# Reading a minibinder's interface through its mutants

The target is a cyclic nucleotide-binding domain-containing protein from Bacteroidota, possibly just one domain of it, and the binder is a 66-residue minibinder.

Target: MIGVAEKLAKGYDMVLSHEAVRELDSILIRKTYPKETVVLNLHEVCTDMYIVETGMVRQFYYKDGRDISEHFSCEGDVVFCIESLFLKEPTTLLMETIEPSVIYHLNYSQFQQLCDRYTDINRLYRRIVEQDLIVSQRKADSWRFESARERYERFCLEYPEAARRASVAHIATYLLMTPETLSRVRSGIL

Starting design: GIDNADIVREARRRHQERMARLDAAAEASIDDSEDGQERYEDAASADYHTYLHDFFHYLLVKMINN

The two are predicted to dock like this:
């Protein structure tokens, strides 16, 4: 059975040296969470990146008192709460489990030290950032001009696991539509 | 090295400039219909995702050029 670091690298089409795998695995902390458990709350300062081994998490924020889902992450995904992590300030982007989950915490300072020491770990970090850029670009490009149906269809292509596993309520907040509108789109009425 | 605070600062600056241009364009093309109002509100709610795009783009540029 391959370990977490090797599995992560494989998901990004990379192979790490044996020493890089050992070093990266050595700084991971495994935590188990029930369903609907806050992993990073509003008043906390984020110090870690997160790797989802099993389950699903969402990142969300509040706008005008509304809970809005920003991202869904499942097995093999890396999760950032980027402003809190980079500024060392309390987060406005929260993270919670929407299924029972196993999540590895990767301390960001320790990870950056490994990036400085191991060229292949640094390339892995670049691949992770590249993927996040692609995802953010797709959402930014599409949102302004797509119909509710088009947004849902794109969501299903980009987040096939969340389309299957997440609640209608959470998906609706991500798509900026009411649960009623989402149900109509999914049923083919809209 | 890469200065993490600089990444956030520049991403926020680029986002603010983009939002100012989009707001100016939106004012010039305001549609008073209910459909126009709903789409306008949706666009404003989606601008967080354009911030994330600017952030990751700038971070990646710094990683490549460093």
């Amino acid at each position: 059975m391959i370990g977490v670091a090797e599995k992560l690298a494989k998901g990004y089409d990379m192979v790490l040296s044996h020493e890089a795998v050992r070093e990266l695995d050595s700084i991971l902390i495994r935590k188990t969470y029930p369903k609907e458990t806050v992993v990073l709350n509003l008043h906390e300062v984020c110090t870690d990146m997160y790797i989802v081994e099993t389950g699903m998490v969402r990142q969300f924020y509040y706008k005008d008192g509304r809970d809005i889902s920003e991202h869904f992450s499942c097995e093999g995904d890396v999760v950032f709460c980027i402003e809190s992590l980079f500024l060392k300030e309390p987060t406005t982007l929260l993270m919670e489990t929407i299924e029972p989950s196993v999540i590895y915490h990767l301390n960001y300072s320790q990870f950056q030290q490994l990036c400085d020491r191991y060229t292949d770990i640094n390339r892995l970090y670049r691949r992770i950032v590249e993927q996040d850029l692609i995802v953010s670009q797709r959402k930014a490009d599409s949102w302004r001009f797509e119909s509710a149906r088009e947004r849902y269809e794109r969501f299903c292509l980009e987040y096939p696991e969340a389309a299957r596993r997440a609640s209608v309520a959470h998906i609706a907040t991500y798509l900026l539509m009411t649960p009623e509108t989402l149900s109509r789109v999914r049923s083919g009425i809209l | 090295g890469i200065d993490n605070a600089d990444i956030v600062r520049e991403a926020r600056r680029r986002h603010q400039e983009r939002m100012a241009r989009l707001d100016a364009a939106a004012e010039a093309s305001i549609d008073d219909s209910e459909d126009g109002q709903e789409r306008y509100e949706d666009a404003a709610s989606a601008d967080y995702h354009t911030y994330l795009h600017d952030f990751f783009h700038y971070l990646l540029v710094k990683m490549i050029n460093n």

The structures here, and every effect on binding, are computed from a model's assessment of the interface rather than measured.

The binder's helix 2 makes most of the contact. Its Leu52, Phe55, Phe56, Leu59 and Leu60 cover a hydrophobic patch formed by target Ile82, Phe86, Val129 and Leu133, while its earlier turns reach target Trp143 and Leu176. Helix 1 leans on target Phe86 and forms a salt bridge with target Glu83.

All mutations are in the binder. Each mutant is built on and compared with the template, the best design so far.

## p.Arg12Glu

Arg12 supplies helix 1's salt bridge to target Glu83. How does reversing its charge affect the bound state?

Result: The bound state is predicted to be destabilised, and the template stays. The mutant cannot be placed reliably, probably because an attraction has become a repulsion between two acids.

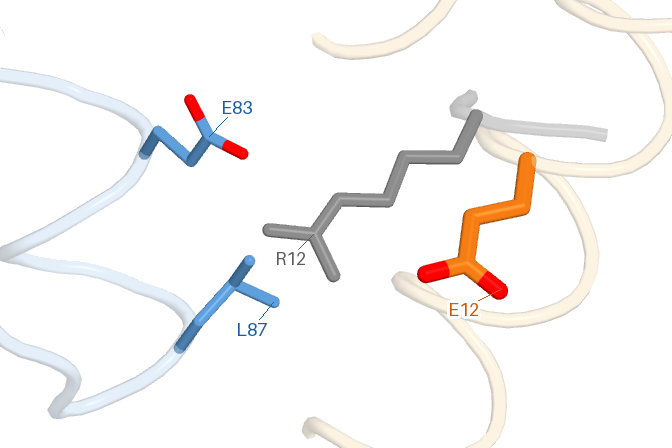
The p.Arg12Glu site, with the old side chain in gray, the new one in orange, and target Glu83 and Leu87 in blue. In every panel, a dashed line is a polar contact in that particular model; the description keeps to bonds found in a majority of the models.

## p.Phe56Leu/p.Ile64Gln

On helix 2, Phe56 nestles among target Ile82, Val129, Asp132 and Leu133, and Ile64 meets target Arg126. Would this mutant bind more weakly than the template, or more strongly?

Result: More weakly, the prediction says, so neither mutation is kept. No dependable binding mode emerges. Leucine may underfill the ring's space, though the glutamine could share the blame.

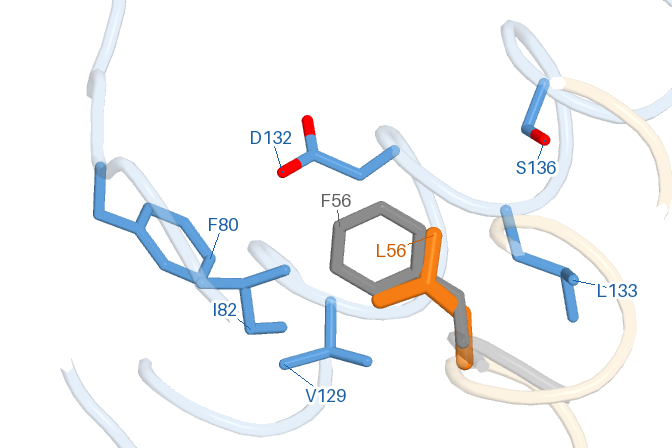
The p.Phe56Leu site among target Ile82, Val129 and Leu133.

## p.His53Ser/p.Phe55Lys

Midway along helix 2, His53 touches target Leu133, Ser136 and Gln137, while Phe55 covers target Ile82 and Phe86. Keep or toss?

Result: Toss; predicted binding worsens. The binder's position becomes uncertain. Serine offers less surface and lysine brings charge to a greasy patch, so either could be responsible.

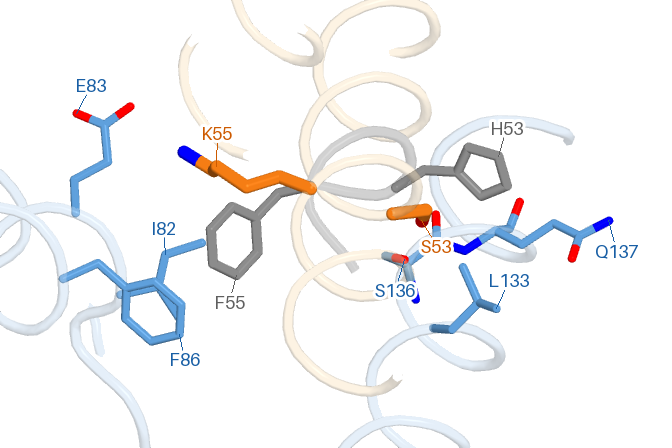
The p.His53Ser/p.Phe55Lys mutant overlaid on the template's pose, near target Ile82, Phe86 and Gln137.

## p.Tyr48Phe/p.His53Glu

Tyr48, on helix 2, rests against target Glu70, and His53 against target Leu133, Ser136 and Gln137. What does this pair do to the bound state?

Result: The modelled complex is destabilised, and the pair is dropped. With no trustworthy structure, the cause stays open: it could be the missing hydroxyl, the new negative charge or both.

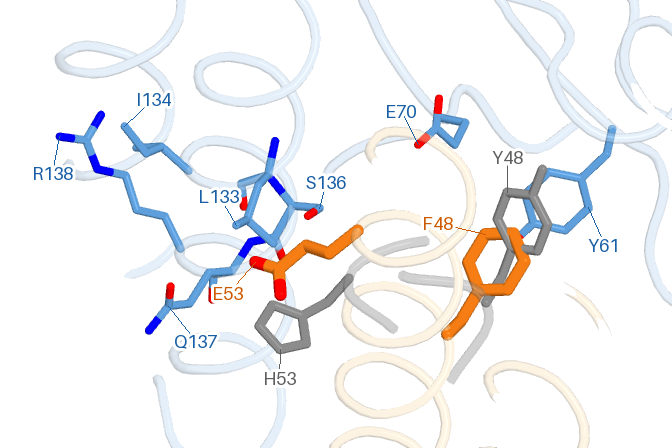
The p.Tyr48Phe/p.His53Glu mutant overlaid on the template's pose, near target Glu70, Leu133 and Gln137.

## p.Phe56Glu

Here Phe56 changes alone, putting an acid where the ring meets target Ile82, Val129, Asp132 and Leu133. Weaker binding, or stronger?

Result: Weaker, by prediction, so the template stands. The model finds no convincing placement. Burying a carboxylate among hydrophobic side chains, next to target Asp132, is probably costly.

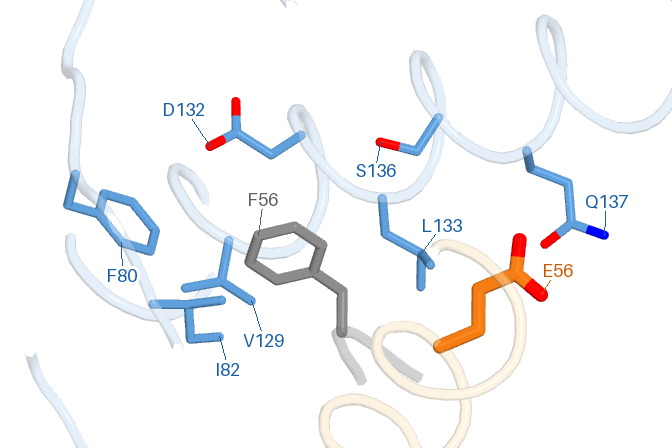
The p.Phe56Glu site with target Ile82, Val129, Asp132 and Leu133.

## p.Ser45Asp/p.Phe56Pro

Ser45, earlier in helix 2, touches target Leu176, while Phe56 sits on the hydrophobic patch. Is this pair one to keep or toss?

Result: Toss; computed binding worsens. How the mutant would dock is unclear. Proline removes the ring and may distort the helix, but its effect cannot be separated from the aspartate's.

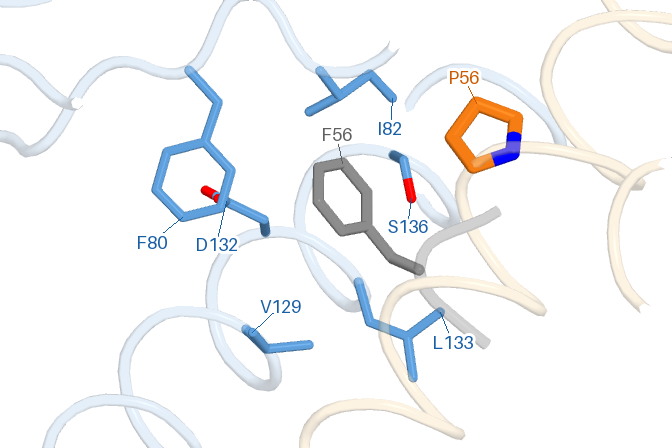
The p.Phe56Pro site overlaid on the template's pose, with target Ile82, Val129 and Leu133.

## p.Asp42Asn/p.Ser45Gln

On helix 2, Asp42 only grazes target Trp143, Arg151 and Leu176, and Ser45 lies against that same leucine. How does the bound state respond?

Result: It is predicted to be greatly stabilised, and this mutant becomes the template. Asn42 settles against target Trp143, while Gln45 contacts target Trp143 and Leu176 and hydrogen-bonds to target Tyr61. Glutamine's longer reach may help, though neither mutation is tested alone.

Elsewhere, binder Arg12 gains a salt bridge to target Glu89, and target Arg144 picks up packing from binder Ala46 and a hydrogen bond from binder Thr50. Binder Ile7 and Ile64 ease off target Phe86 and Arg126, respectively, suggesting that the whole binder reseats.

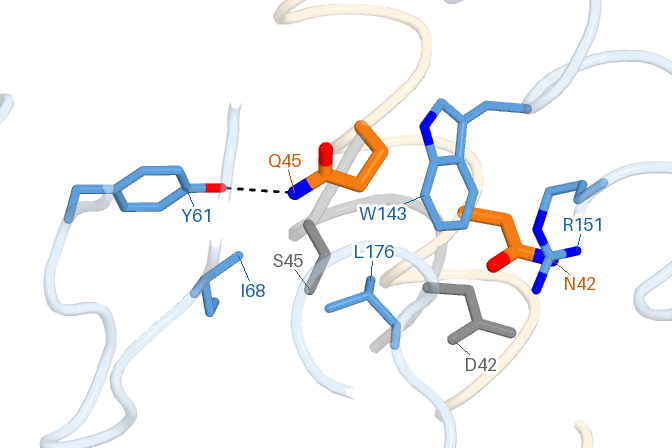
The p.Asp42Asn/p.Ser45Gln sites near target Tyr61, Trp143 and Leu176, with the old binder overlaid on the new pose.

## p.Ile30Gly/p.His53Arg

Ile30 sits in a loop with no lasting target contact. His53 now touches target Leu133 and Gln137, with a hydrogen bond to the latter and a backbone hydrogen bond to target Ser136. Would the mutant bind more weakly or more strongly?

Result: More strongly, by prediction, and both mutations join the template. Arg53 retains the packing and the bond to target Gln137 but lacks the backbone bond, and Gly30 stays off the target. These contacts do not explain the gain or show which mutation earns it.

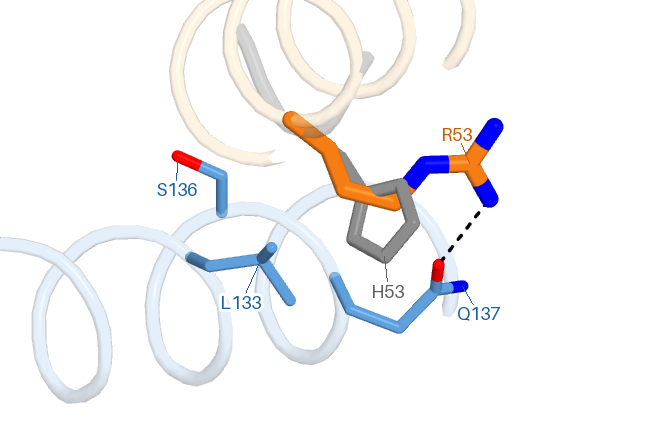
The p.His53Arg site with target Leu133, Ser136 and Gln137.

## p.Ala46Pro

Ala46, on helix 2, tucks against target Ala140, Trp143 and Arg144. Keep the proline or toss it?

Result: Toss; predicted binding worsens sharply. No reliable arrangement is found. Proline cannot donate a backbone hydrogen bond, so it likely disrupts the helix just where it hugs the target.

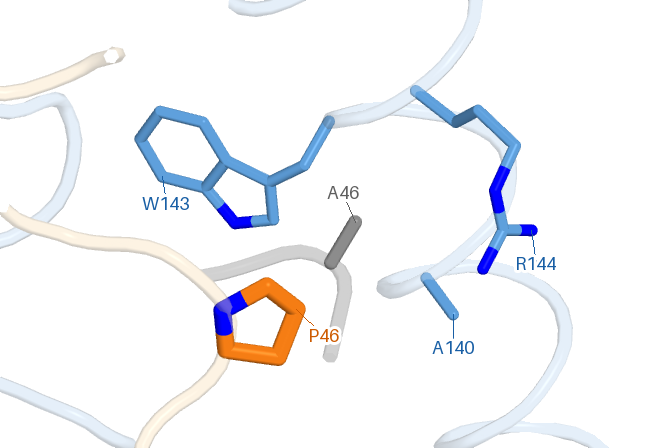
The p.Ala46Pro mutant overlaid on the template's pose, beside target Ala140, Trp143 and Arg144.

## p.Glu41Met

Glu41, on helix 2, forms a salt bridge with target Arg66. What is methionine's impact on the bound state?

Result: Its computed stability is essentially unaltered, so Glu41 stays. Met41 lies against target Lys63 and Leu176, and this packing may offset the lost charge pair.

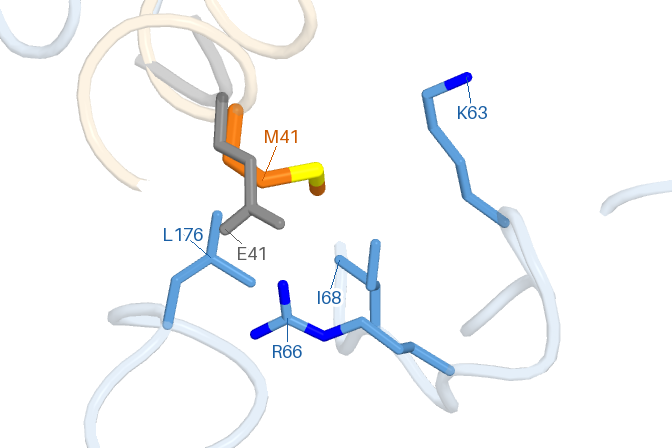
The p.Glu41Met site with target Lys63, Arg66 and Leu176.

## p.Ala44Glu

Ala44, on helix 2, just brushes target Lys63. Would glutamate weaken binding or strengthen it?

Result: Probably neither; the predictions are roughly equal, and the template is unchanged. Glu44 leans on target Lys63 and forms a salt bridge with it. Such pairs often yield little, perhaps because water already serves both charges well.

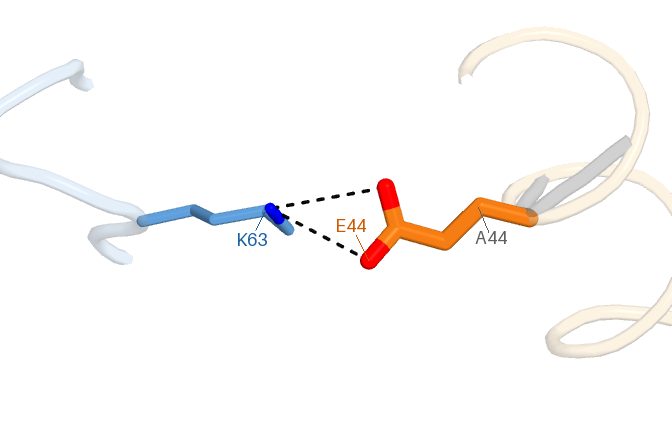
The p.Ala44Glu site beside target Lys63.

## p.Arg12Val/p.Ala46Trp

Arg12 now links helix 1 to target Glu83 and Glu89, while Ala46 fits against target Ala140, Trp143 and Arg144. Keep or toss, binding-wise?

Result: Toss; binding is expected to worsen. Val12 loses both salt bridges and only skims target Leu87. Trp46 still meets target Ala140 and Arg144, but no longer Trp143. Lost charge pairing and excess bulk are both plausible causes.

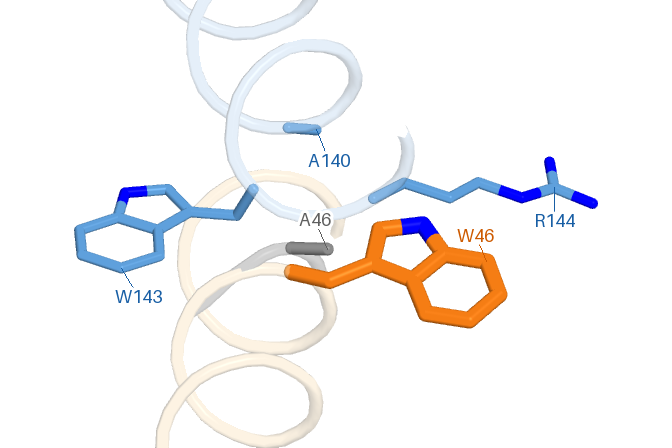
The p.Ala46Trp site with target Ala140, Trp143 and Arg144.

## p.Gln45Trp/p.Phe56Tyr

Gln45 hydrogen-bonds to target Tyr61 and touches target Trp143 and Leu176. Phe56 is now surrounded by target Phe80, Ile82, Val129, Asp132 and Leu133. How does the bound state fare?

Result: It is about as stable in the model, and neither mutation is adopted. Trp45 gives up the hydrogen bond and rests on target Tyr61, Ile68 and Trp143, apparently a fair trade. Tyr56 keeps all of phenylalanine's neighbours.

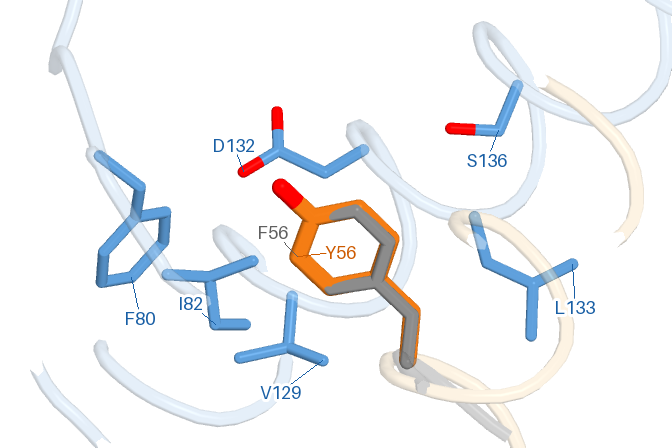
The p.Phe56Tyr site among target Phe80, Ile82, Val129 and Leu133.

## p.Phe55Met/p.Met63Arg

Phe55 contacts target Ile82, Glu83 and Phe86. Met63, near the end of helix 2, lies along target Tyr125, Arg126 and Val129. Weaker than the template, or stronger?

Result: Roughly equal in predicted binding, so the template holds. Met55 loses touch with target Phe86. Arg63 stays on target Tyr125, hydrogen-bonds to target Gln112 and Asn122, and forms a salt bridge with target Asp116, while binder Leu60 reaches target Arg126. The polar gains may simply balance the lost packing.

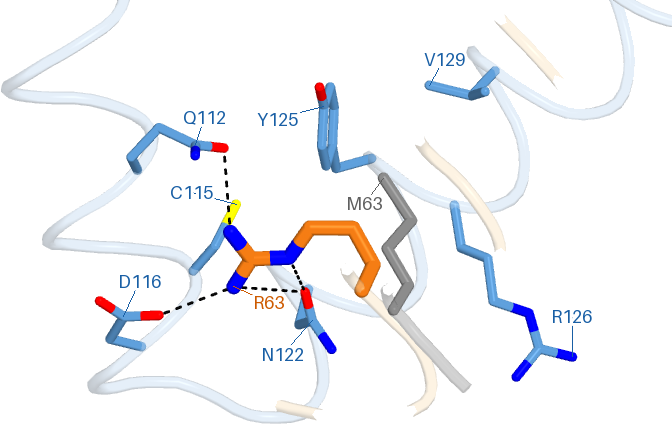
The p.Met63Arg site with target Gln112, Asp116, Asn122 and Tyr125.

## p.Phe55Ile

Phe55, against target Ile82, Glu83 and Phe86, gives way to a smaller, branched hydrophobe. Keep it or toss it?

Result: Keep; predicted binding improves, making this the template. Ile55 touches only target Ile82. Binder Ala5 gains contact with target Leu87, and binder Met63 leaves target Val129. The compact side chain may let helix 1 settle closer, though the contacts alone do not establish that.

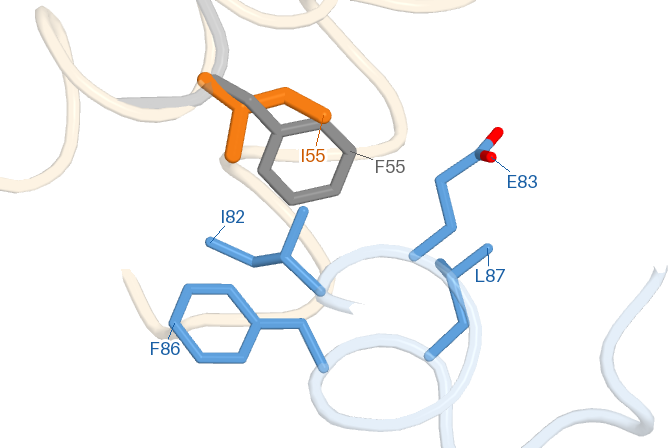
The p.Phe55Ile site with target Ile82, Glu83, Phe86 and Leu87.

## p.Tyr48Arg/p.Ile64Asp

Tyr48 rests on target Glu70, and Ile64 hardly reaches target Arg126. What do two new charges on helix 2 do to the bound state?

Result: Its predicted stability is about the same, and neither is carried forward. Arg48 forms salt bridges with target Glu70 and Glu83. Asp64 forms one with target Arg126, and binder Leu60 shifts from target Leu133 to that arginine. The cost of stripping water from the charges may cancel their attraction.

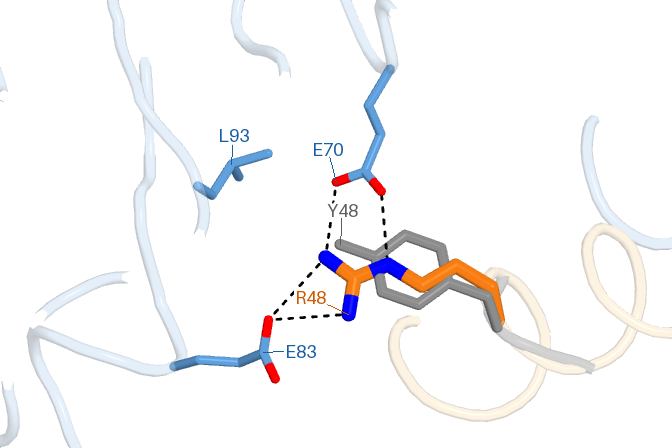
The p.Tyr48Arg site with target Glu70 and Glu83.

## p.Phe56Tyr

This time the only change is a hydroxyl on Phe56, amid target Phe80, Ile82, Val129, Asp132 and Leu133. Would binding be weaker or stronger?

Result: Probably neither; computed binding is comparable, and Phe56 stays. Tyrosine makes the same contacts, suggesting that the aromatic ring is what matters here.

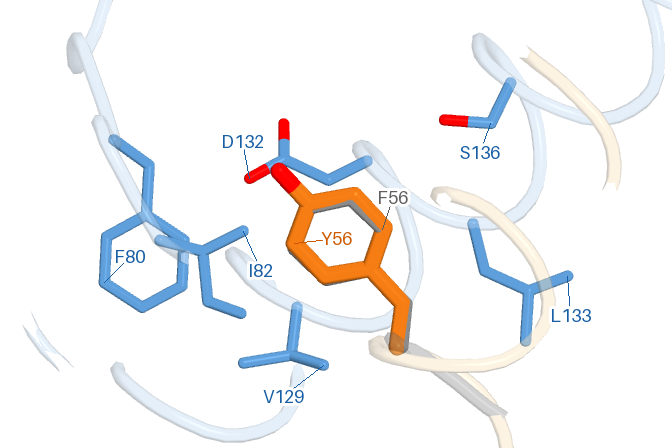
The p.Phe56Tyr site with target Phe80, Ile82, Asp132 and Leu133.

## p.Asn4Tyr/p.Tyr48His

Asn4, on helix 1, touches target Phe86 and hydrogen-bonds to target Tyr108. Tyr48 lies against target Glu70. Keep or toss?

Result: Either; predicted binding is essentially unaffected, so the template remains. Tyr4 contacts target Phe86 and Tyr108 and hydrogen-bonds to target Gln112. His48 meets target Tyr61 and Glu70, hydrogen-bonding to the latter. Binder Ile55 gains target Phe86, while binder His49 loses target Glu70. One workable set of contacts seems to replace another.

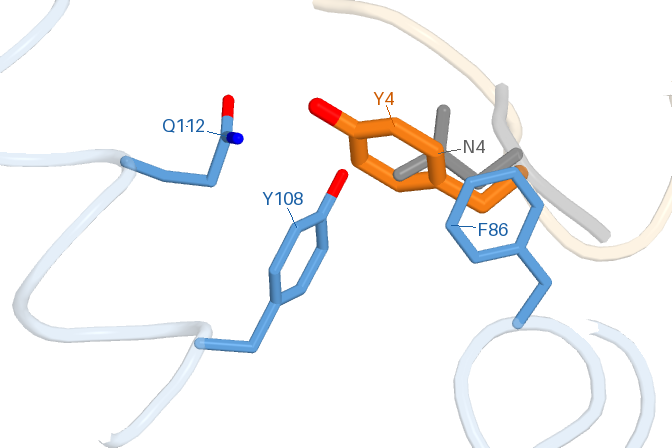
The p.Asn4Tyr site with target Phe86, Tyr108 and Gln112.

## What this target wants from a binder

The best design overall is p.Ile30Gly/p.Asp42Asn/p.Ser45Gln/p.His53Arg/p.Phe55Ile. It is predicted to bind far better than the start, with a confidently modelled interface.

Final design: GIDNADIVREARRRHQERMARLDAAAEASGDDSEDGQERYENAAQADYHTYLRDIFHYLLVKMINN

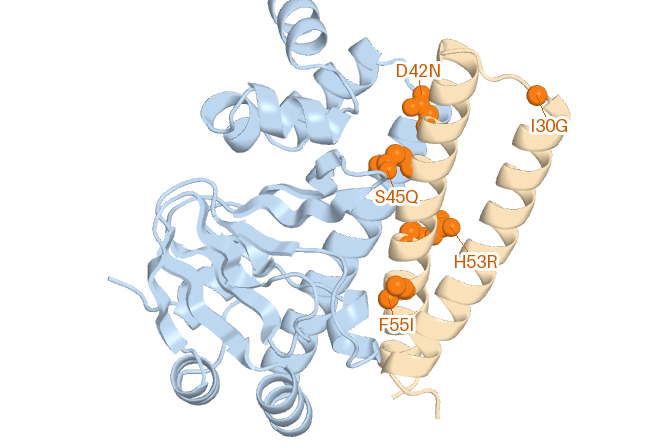
The final complex, with the target in pale blue, the binder in pale orange and side chains that differ from the start as orange spheres.

The predictions favour a hydrophobic helix face over target Ile82, Phe86, Val129 and Leu133. On the binder, that means an aromatic ring at 56, either phenylalanine or tyrosine, supported by Leu59 and Leu60, with isoleucine preferred over phenylalanine at 55.

Around this core, they favour binder Arg12 opposite target Glu83 and Glu89, and a small, helix-friendly Ala46 beside target Trp143 and Arg144. Binder Asn42 and Gln45, both against target Trp143, bring the largest predicted gain as a pair, although tryptophan also appears tolerated at 45. Binder Arg53, bonded to target Gln137, is favoured in combination with Gly30.

Binder positions 4, 41, 44, 48, 63 and 64 look more forgiving, and the mutants that add salt bridges or hydrogen bonds there show no clear predicted gain. The clearest things to avoid are an acid at 12 or 56 and proline within helix 2. Lysine at 55, leucine at 56, serine or glutamate at 53, valine at 12 and tryptophan at 46 are also suspect, though each is seen only alongside another mutation.